The starting design was a nanobody (VHH) modelled against an archaeal DUF371 domain-containing protein.

Target sequence: MEITIVGTGHKNINATHKTTLEITKEPYLTPTGDCIVGINIDKSMVDFSEEIREKIRSSDKIIVEIIVGDLKETIVGKGHKDLILNHPTDIVIRKSNFICPRTLIINADKSANDLNREIVERLKKGENLIFKIIIL

Starting nanobody sequence: QVQLQESGGGLVQAGGSLRLSCAASGRTFGIRDMAWFRQTPGKEREFVAAIDLRSGITLYADSVKGRLTISRGNAKNTVSLQMNVLKPDDTAVYYCAAHTLRDDDRGDYWGQGTQVTVSS

The predicted pose of the binder on its target:
Amino acid sequence: MEITIVGTGHKNINATHKTTLEITKEPYLTPTGDCIVGINIDKSMVDFSEEIREKIRSSDKIIVEIIVGDLKETIVGKGHKDLILNHPTDIVIRKSNFICPRTLIINADKSANDLNREIVERLKKGENLIFKIIIL
Amino acid sequence: QVQLQESGGGLVQAGGSLRLSCAASGRTFGIRDMAWFRQTPGKEREFVAAIDLRSGITLYADSVKGRLTISRGNAKNTVSLQMNVLKPDDTAVYYCAAHTLRDDDRGDYWGQGTQVTVSS
Repeated sequence: MEITIVGTGHKNINATHKTTLEITKEPYLTPTGDCIVGINIDKSMVDFSEEIREKIRSSDKIIVEIIVGDLKETIVGKGHKDLILNHPTDIVIRKSNFICPRTLIINADKSANDLNREIVERLKKGENLIFKIIIL
Repeated sequence: QVQLQESGGGLVQAGGSLRLSCAASGRTFGIRDMAWFRQTPGKEREFVAAIDLRSGITLYADSVKGRLTISRGNAKNTVSLQMNVLKPDDTAVYYCAAHTLRDDDRGDYWGQGTQVTVSS
């Protein structure tokens, strides 16, 4: 099962946050948004079907692919039974176990700081991002 | 650094109510999410409730829905947990947690916890 989300880069993307990675529907980004790697996303967790939400909650392995042009980063984490998965604007990947309304997956192996810097440089130029969620 | 201080714990009879509070101090700029977790002896710490401080959107564990309510407090970077219709199995140490958007090596901060004891 697979969900594809499309967003855009922004000149203020730093991608330096050591524990999280975020994409958002918001159209703006200030230089202090260290976790955000994509803005203006076309859908958020509010747009998920309940079938998708249940599969995420019950999965111990979820793969996220971040694709910018011909470059790809792969992130692996897991769901949790208490995730609500309906936030209207924000999607957050967390290395920790911290759960909040914005959380998609926990115990991820990568955060914004772990992204290939070539991907980050292309995002800073405003290139599009594909955020693909793969539930096994 | 951020410090979190819980208050409001104590002893209460089953069916009673308590209100927990948590206040963040120190370098609090950038705190986006706050949450409550609880732990009983011999068990893993479990999620109770969380709030996105910017939007006010809340999240609850299934075991506490309808009985516990997380809300933003009157002071900045403060949350409360209203606990109603308490049961003996709600007995635990309750921990406040906060997450910051700033790149400062931690991401997550935890209080020292407050004991809640519910007697029959």

All structures and outcomes here were computed, and none was tested in the laboratory. Residues are numbered sequentially along each chain, without an antibody numbering scheme.

The nanobody sat mostly against target loops. Its Asp33, Ala35, Ala97, His99 and Asp108 surrounded the target's Phe98, while its Phe47, Ala50, Ile57 and Leu59 covered the neighbouring stretch from Ile99 to Pro101. Salt bridges joined binder Arg32 to target Asp90, binder Asp33 to target Arg94 and Arg102, and binder Arg54 to target Glu26. CDR3 also reached the target's His17, Lys18 and Asp34.

## Design 1: R102N

The binder bearing R102N was predicted to underperform the running best, at this point the starting design. The binder's Arg102, in CDR3, hydrogen-bonded to the target's His17 through its backbone, and asparagine kept that bond. The contacts therefore did not explain the loss.

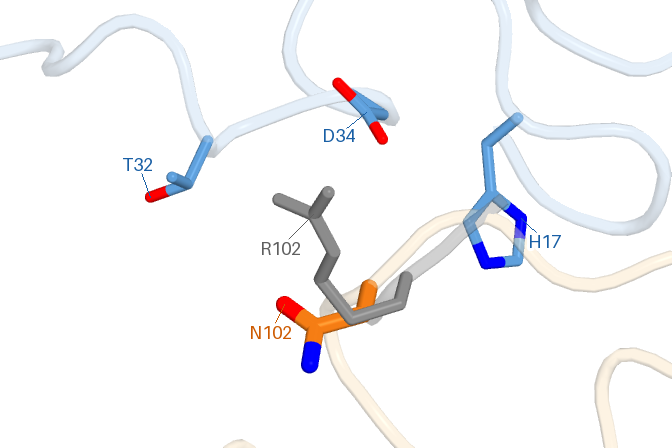
R102N near target His17, Thr32 and Asp34, with the old side chain in gray, the new one in orange and target residues in blue. Each close-up shows one of several predicted models, with close polar atoms joined by dashes; the text counts only contacts that most of the models share.

## Design 2: A35T

As far as predicted binding went, A35T was strongly detrimental. Ala35, in CDR1, rested against the target's Phe98. Threonine kept that contact and added a hydrogen bond to the backbone of target Ile99, but binder Asp52 lost touch with target Arg102. The branched side chain may have been too bulky, costing more than the new bond returned.

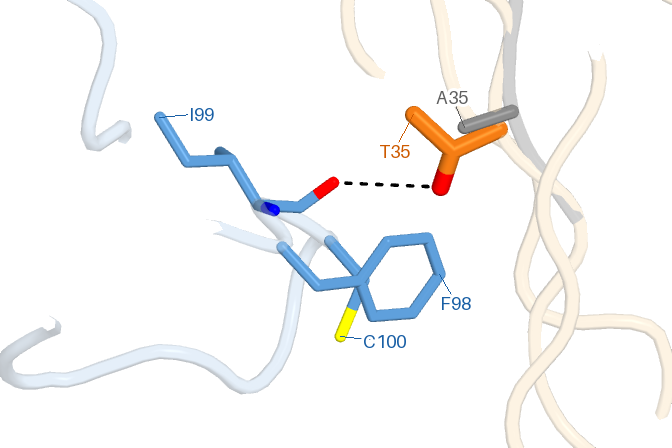
A35T beside target Phe98, Ile99 and Cys100.

## Design 3: R32L

My read of the prediction for R32L was a large loss in affinity. Arg32, in CDR1, formed a salt bridge with the target's Asp90 while lying against the target's Arg102. Leucine could not make that bridge and only grazed Arg102, and the bridge from binder Arg54 to target Glu26 also disappeared. Pairing with Asp90 seemed to outweigh any repulsion between the arginines.

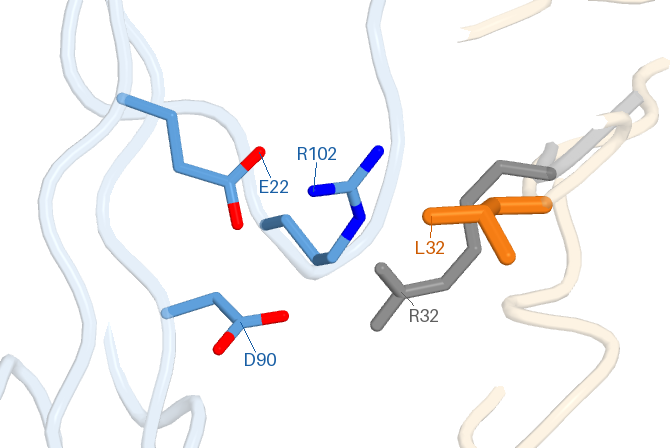
R32L near target Glu22, Asp90 and Arg102.

## Design 4: I51V

The I51V variant was predicted to bind about as tightly as the running best. Isoleucine and valine at this CDR2 position both just brushed the target's Pro101, so removing one carbon probably gave up little.

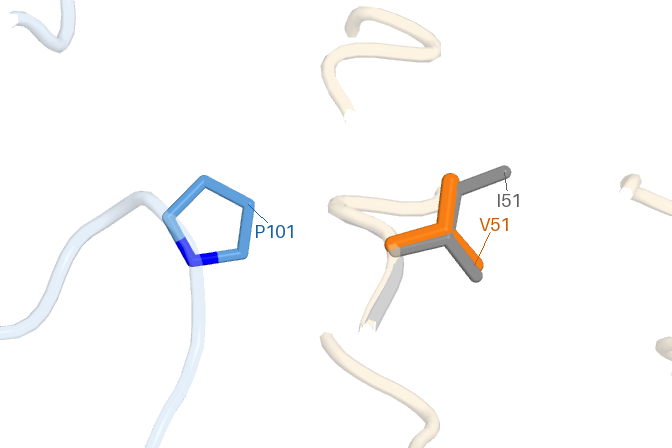
I51V near target Pro101.

## Design 5: A35R

The binder bearing A35R was predicted to fall far short of the running best. It could not be placed reliably on the target, so there were no new contacts to interpret. Together with the threonine result, this suggested that the space beside the target's Phe98 suited a very small side chain.

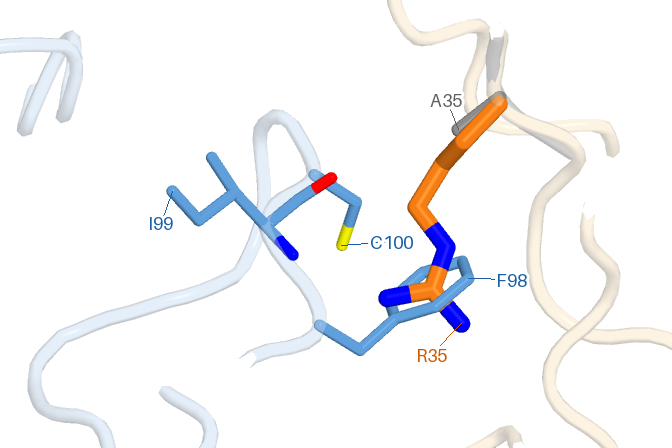
A35R, laid onto the earlier design's pose, beside target Phe98, Ile99 and Cys100.

## Design 6: D108E

For predicted binding, D108E was beneficial. Asp108, in CDR3, hydrogen-bonded to the target's Ser96 and leaned on Phe98. Glutamate kept both contacts and added a salt bridge to target Arg94, while binder His99 gave up its hydrogen bond to that arginine. The extra methylene plausibly placed the negative charge better. This design became the running best.

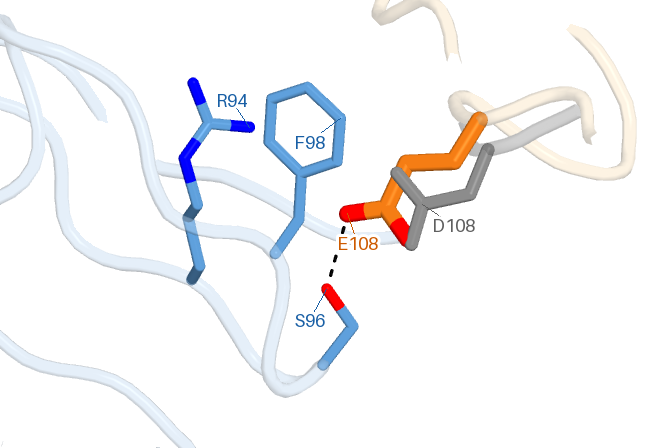
D108E with target Arg94, Ser96 and Phe98.

## Design 7: R32E

I read R32E as a large predicted loss in affinity. Reversing the charge traded the salt bridge with target Asp90 for one with target Arg102, and put the new carboxylate near target Glu22. Binder Phe29 also left target Thr32, and binder Arg102 lost its backbone bond to target His17. Despite its own arginine, this acidic patch appeared to prefer a positive partner.

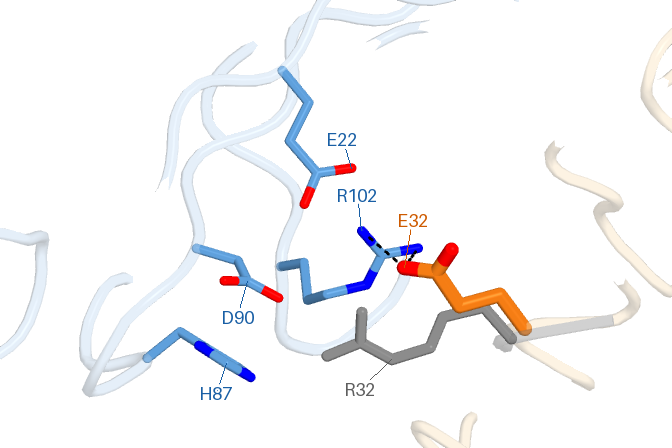
R32E among target Glu22, His87, Asp90 and Arg102.

## Design 8: D52E

The D52E variant was predicted to bind far less tightly than the running best. Asp52, in CDR2, hydrogen-bonded to the target's His87 and touched the target's Arg102. Glutamate kept these contacts and lay more fully against His87, but its charge came close to target Asp90. The lengthening that helped at position 108 probably brought repulsion here.

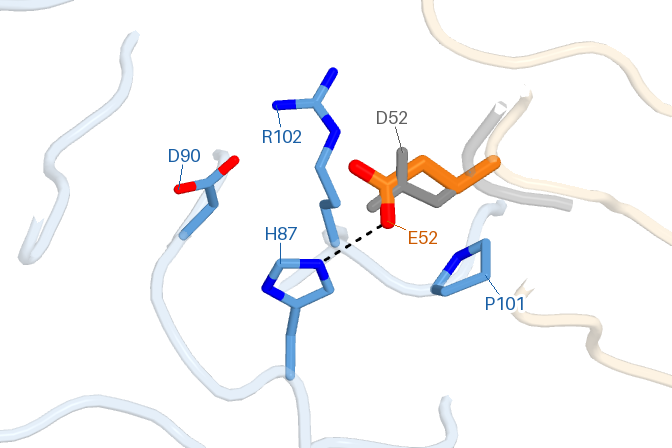
D52E with target His87, Asp90, Pro101 and Arg102.

## Design 9: L101F

In the prediction, the binder bearing L101F performed like the running best. Leu101, in CDR3, only skimmed its target neighbours, including Glu22, Thr32 and Asp34. Phenylalanine settled against Thr32, while binder Phe37 lost contact with target Phe98. More hydrophobic bulk seemed to offer little in these largely polar surroundings.

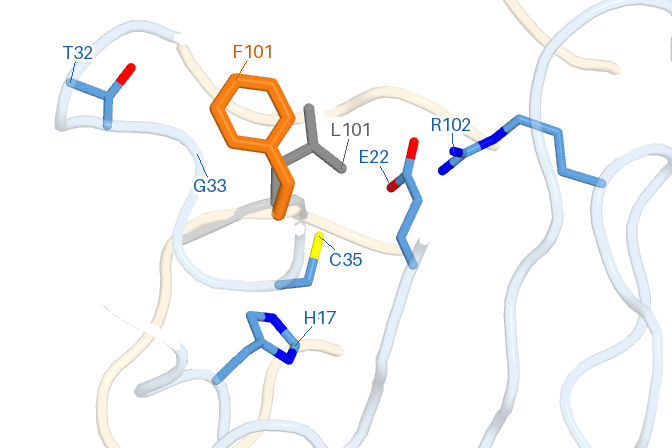
L101F near target His17, Glu22, Thr32 and Cys35.

## Design 10: L59I

As far as modelled binding went, L59I was neutral. Leu59, in CDR2, lay against the target's Ile84, Cys100 and Pro101, and isoleucine added Leu83. Elsewhere, binder Asp62 gained a backbone hydrogen bond to target Asp82, and binder Asp103 met target His17. These additions brought no clear gain, and either aliphatic shape apparently suited the hydrophobic patch.

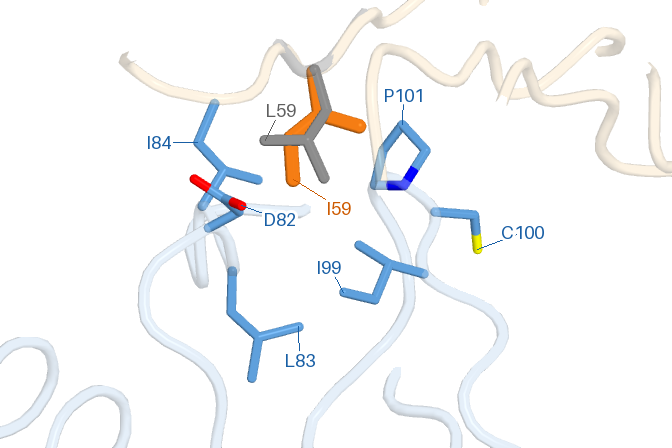
L59I against target Leu83, Ile84, Cys100 and Pro101.

## Design 11: I57R

My read of the prediction for I57R was a loss in affinity. Ile57, in CDR2, rested on the target's Pro88 and Pro101, and so did arginine. The loss came despite new hydrogen bonds from the backbone of binder Asp62 to target Asp82 and from binder His99 to target Arg102. A charge with no partner was probably a poor match for the nonpolar proline rings.

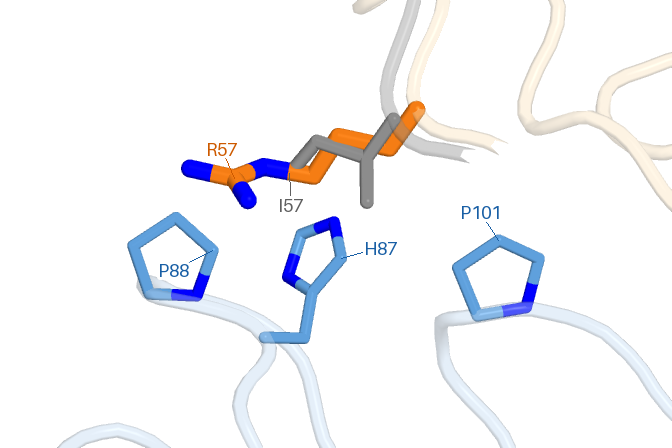
I57R near target His87, Pro88 and Pro101.

## Design 12: I57P

The I57P variant was expected to bind much less tightly than the running best. Proline still touched the target's Pro101 but no longer reached Pro88. Its compact ring covered less of the patch, and its restricted backbone may also have strained CDR2.

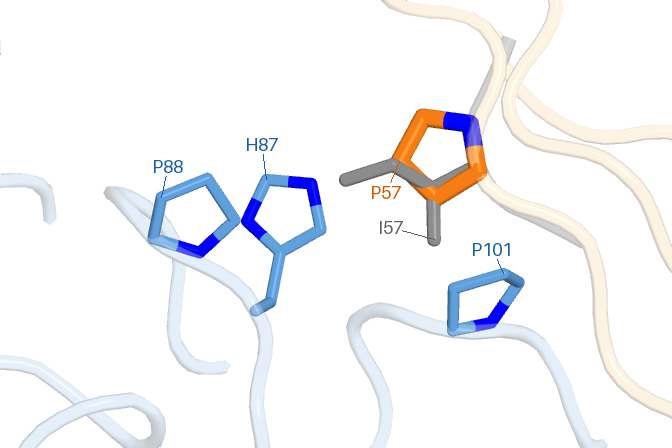
I57P near target His87, Pro88 and Pro101.

## Design 13: E108Q

The binder bearing E108Q was predicted to underperform the running best by a wide margin. Glutamine kept the contacts with target Ser96 and Phe98 but lost the salt bridge to Arg94, and the return of binder His99's hydrogen bond to Arg94 did not compensate. Because glutamine is nearly the same size as glutamate, the result pointed to the importance of the charge.

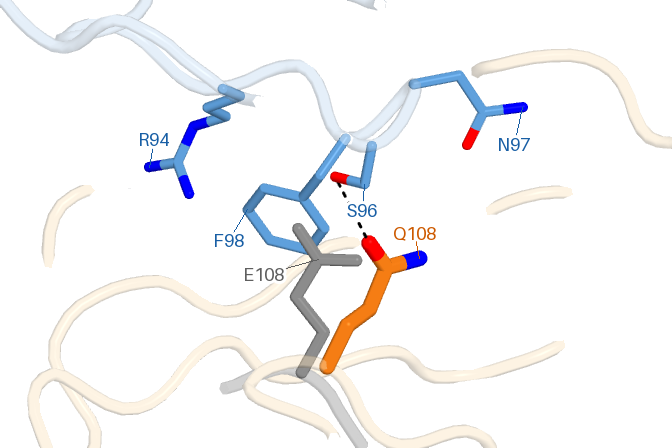
E108Q with target Arg94, Ser96 and Phe98.

## Design 14: R106G

For computed binding, R106G was beneficial. Arg106, in CDR3, had hardly touched the target's Thr19, whereas glycine hydrogen-bonded to it through the backbone. Binder Asp103 shifted away from target Thr16 and the like charge of Asp34, meeting His17 and bonding to the backbone of Lys18. Binder His99 gained a hydrogen bond to target Arg102, while binder Arg102 lost its bond to target His17.

Glycine's flexibility may have let the loop settle more comfortably. This change joined D108E in the running best.

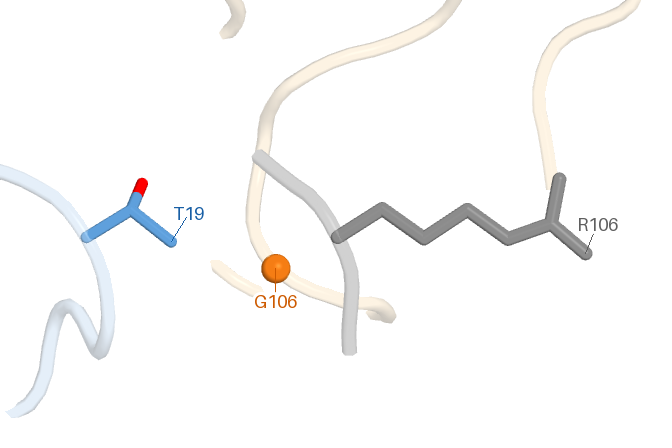
R106G beside target Thr19.

## Design 15: I57F

I read I57F as probably making no real difference to predicted affinity. Phenylalanine covered the target's Pro88 and Pro101, as isoleucine had, and also reached His87. Alongside the arginine and proline results, this suggested that an uncharged side chain spanning both prolines was enough.

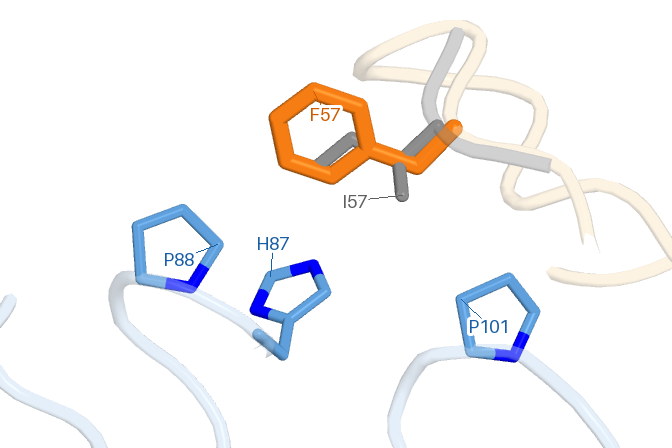
I57F against target His87, Pro88 and Pro101.

## Design 16: E108D

The E108D variant, which restored the original residue, was predicted to bind less tightly than the running best. Both acids contacted target Ser96 and Phe98, and in this background neither formed a salt bridge with Arg94, so that bridge could not fully explain glutamate's advantage.

The differences lay elsewhere. Binder Phe37 left target Phe98, binder Leu101 lost a backbone bond with target Asp34, and binder His99 switched its hydrogen bond from target Arg102 to Arg94. Binder Arg102 and Asp103 regained target His17 and Thr16, respectively. Glutamate may have helped partly by positioning CDR3.

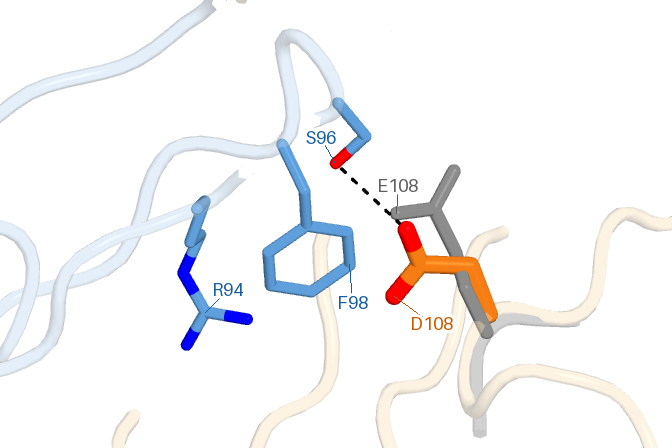
E108D with target Arg94, Ser96 and Phe98.

## Design 17: R32I

The binder bearing R32I was predicted to underperform the running best. Isoleucine stayed against the target's Arg102 but could not pair with Asp90. Leucine, glutamate and isoleucine all gave up that salt bridge and all fared worse, making it the likeliest reason arginine was favored.

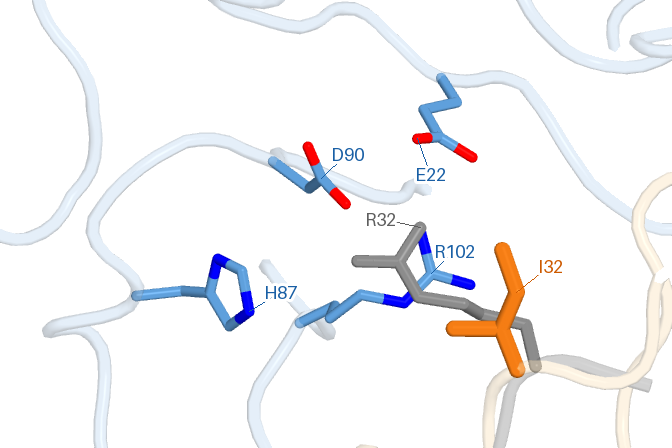
R32I among target Glu22, His87, Asp90 and Arg102.

## Design 18: L101R

As far as predicted binding went, L101R was beneficial. Leu101 had been held by a backbone-to-backbone hydrogen bond with target Asp34. Arginine kept it, lay along target Cys35 and Ile36, and formed salt bridges with target Glu22, Glu26 and Asp90. Binder Asp103 also gained contact with target Asp34.

Reaching the acidic cluster apparently outweighed the nearby positive charge of target Arg102, and offered something phenylalanine could not. The change was carried forward.

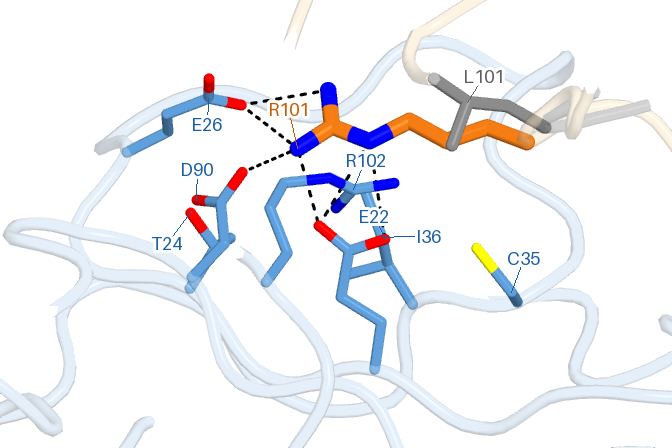
L101R among target Glu22, Glu26, Cys35, Ile36, Asp90 and Arg102.

## The overall best

The best design combined D108E, R106G and L101R, all in CDR3. It was predicted to bind far better than the starting design, and its interface was modelled with confidence.

Final nanobody sequence: QVQLQESGGGLVQAGGSLRLSCAASGRTFGIRDMAWFRQTPGKEREFVAAIDLRSGITLYADSVKGRLTISRGNAKNTVSLQMNVLKPDDTAVYYCAAHTRRDDDGGEYWGQGTQVTVSS

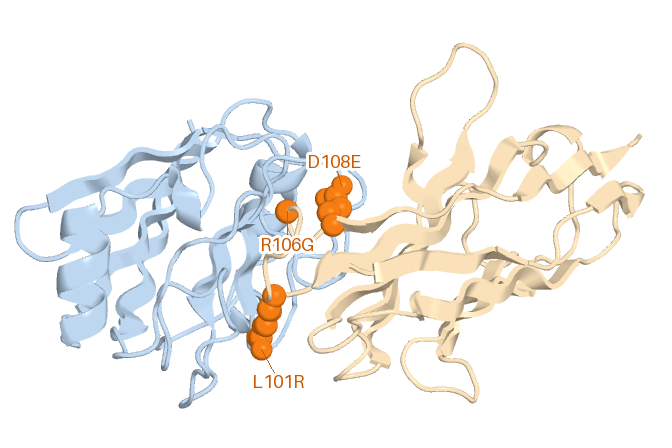
The final complex, with the target in pale blue, the binder in pale orange and side chains that differ from the start as orange spheres.

## What this target wants from a binder

The predictions favored long, positive side chains facing the target's acidic cluster of Glu22, Glu26 and Asp90, supplied by binder Arg32 and Arg101, with Arg54 alongside. Hydrophobic or acidic replacements at position 32 were unfavorable. Nearby, binder Asp52 suited target His87 better than a longer acid that approached Asp90.

Around the target's Phe98, they favored a small alanine at binder position 35 over threonine or arginine, and glutamate at 108 over aspartate or glutamine. Binder Asp33, which paired with target Arg94 and Arg102, and His99 also formed this part of the interface, though neither was varied.

Over the target's Ile84, Pro88 and Pro101, the predictions favored hydrophobic cover: isoleucine or phenylalanine at binder position 57, and leucine or isoleucine at 59. Arginine and proline were the residues to avoid at 57. Along the CDR3 edge, they favored keeping binder Arg102 over asparagine and placing glycine at 106, where the backbone could reach target Thr19. Added contacts were not enough on their own, and the predicted gains appeared to come from matching charge, length and flexibility to each site.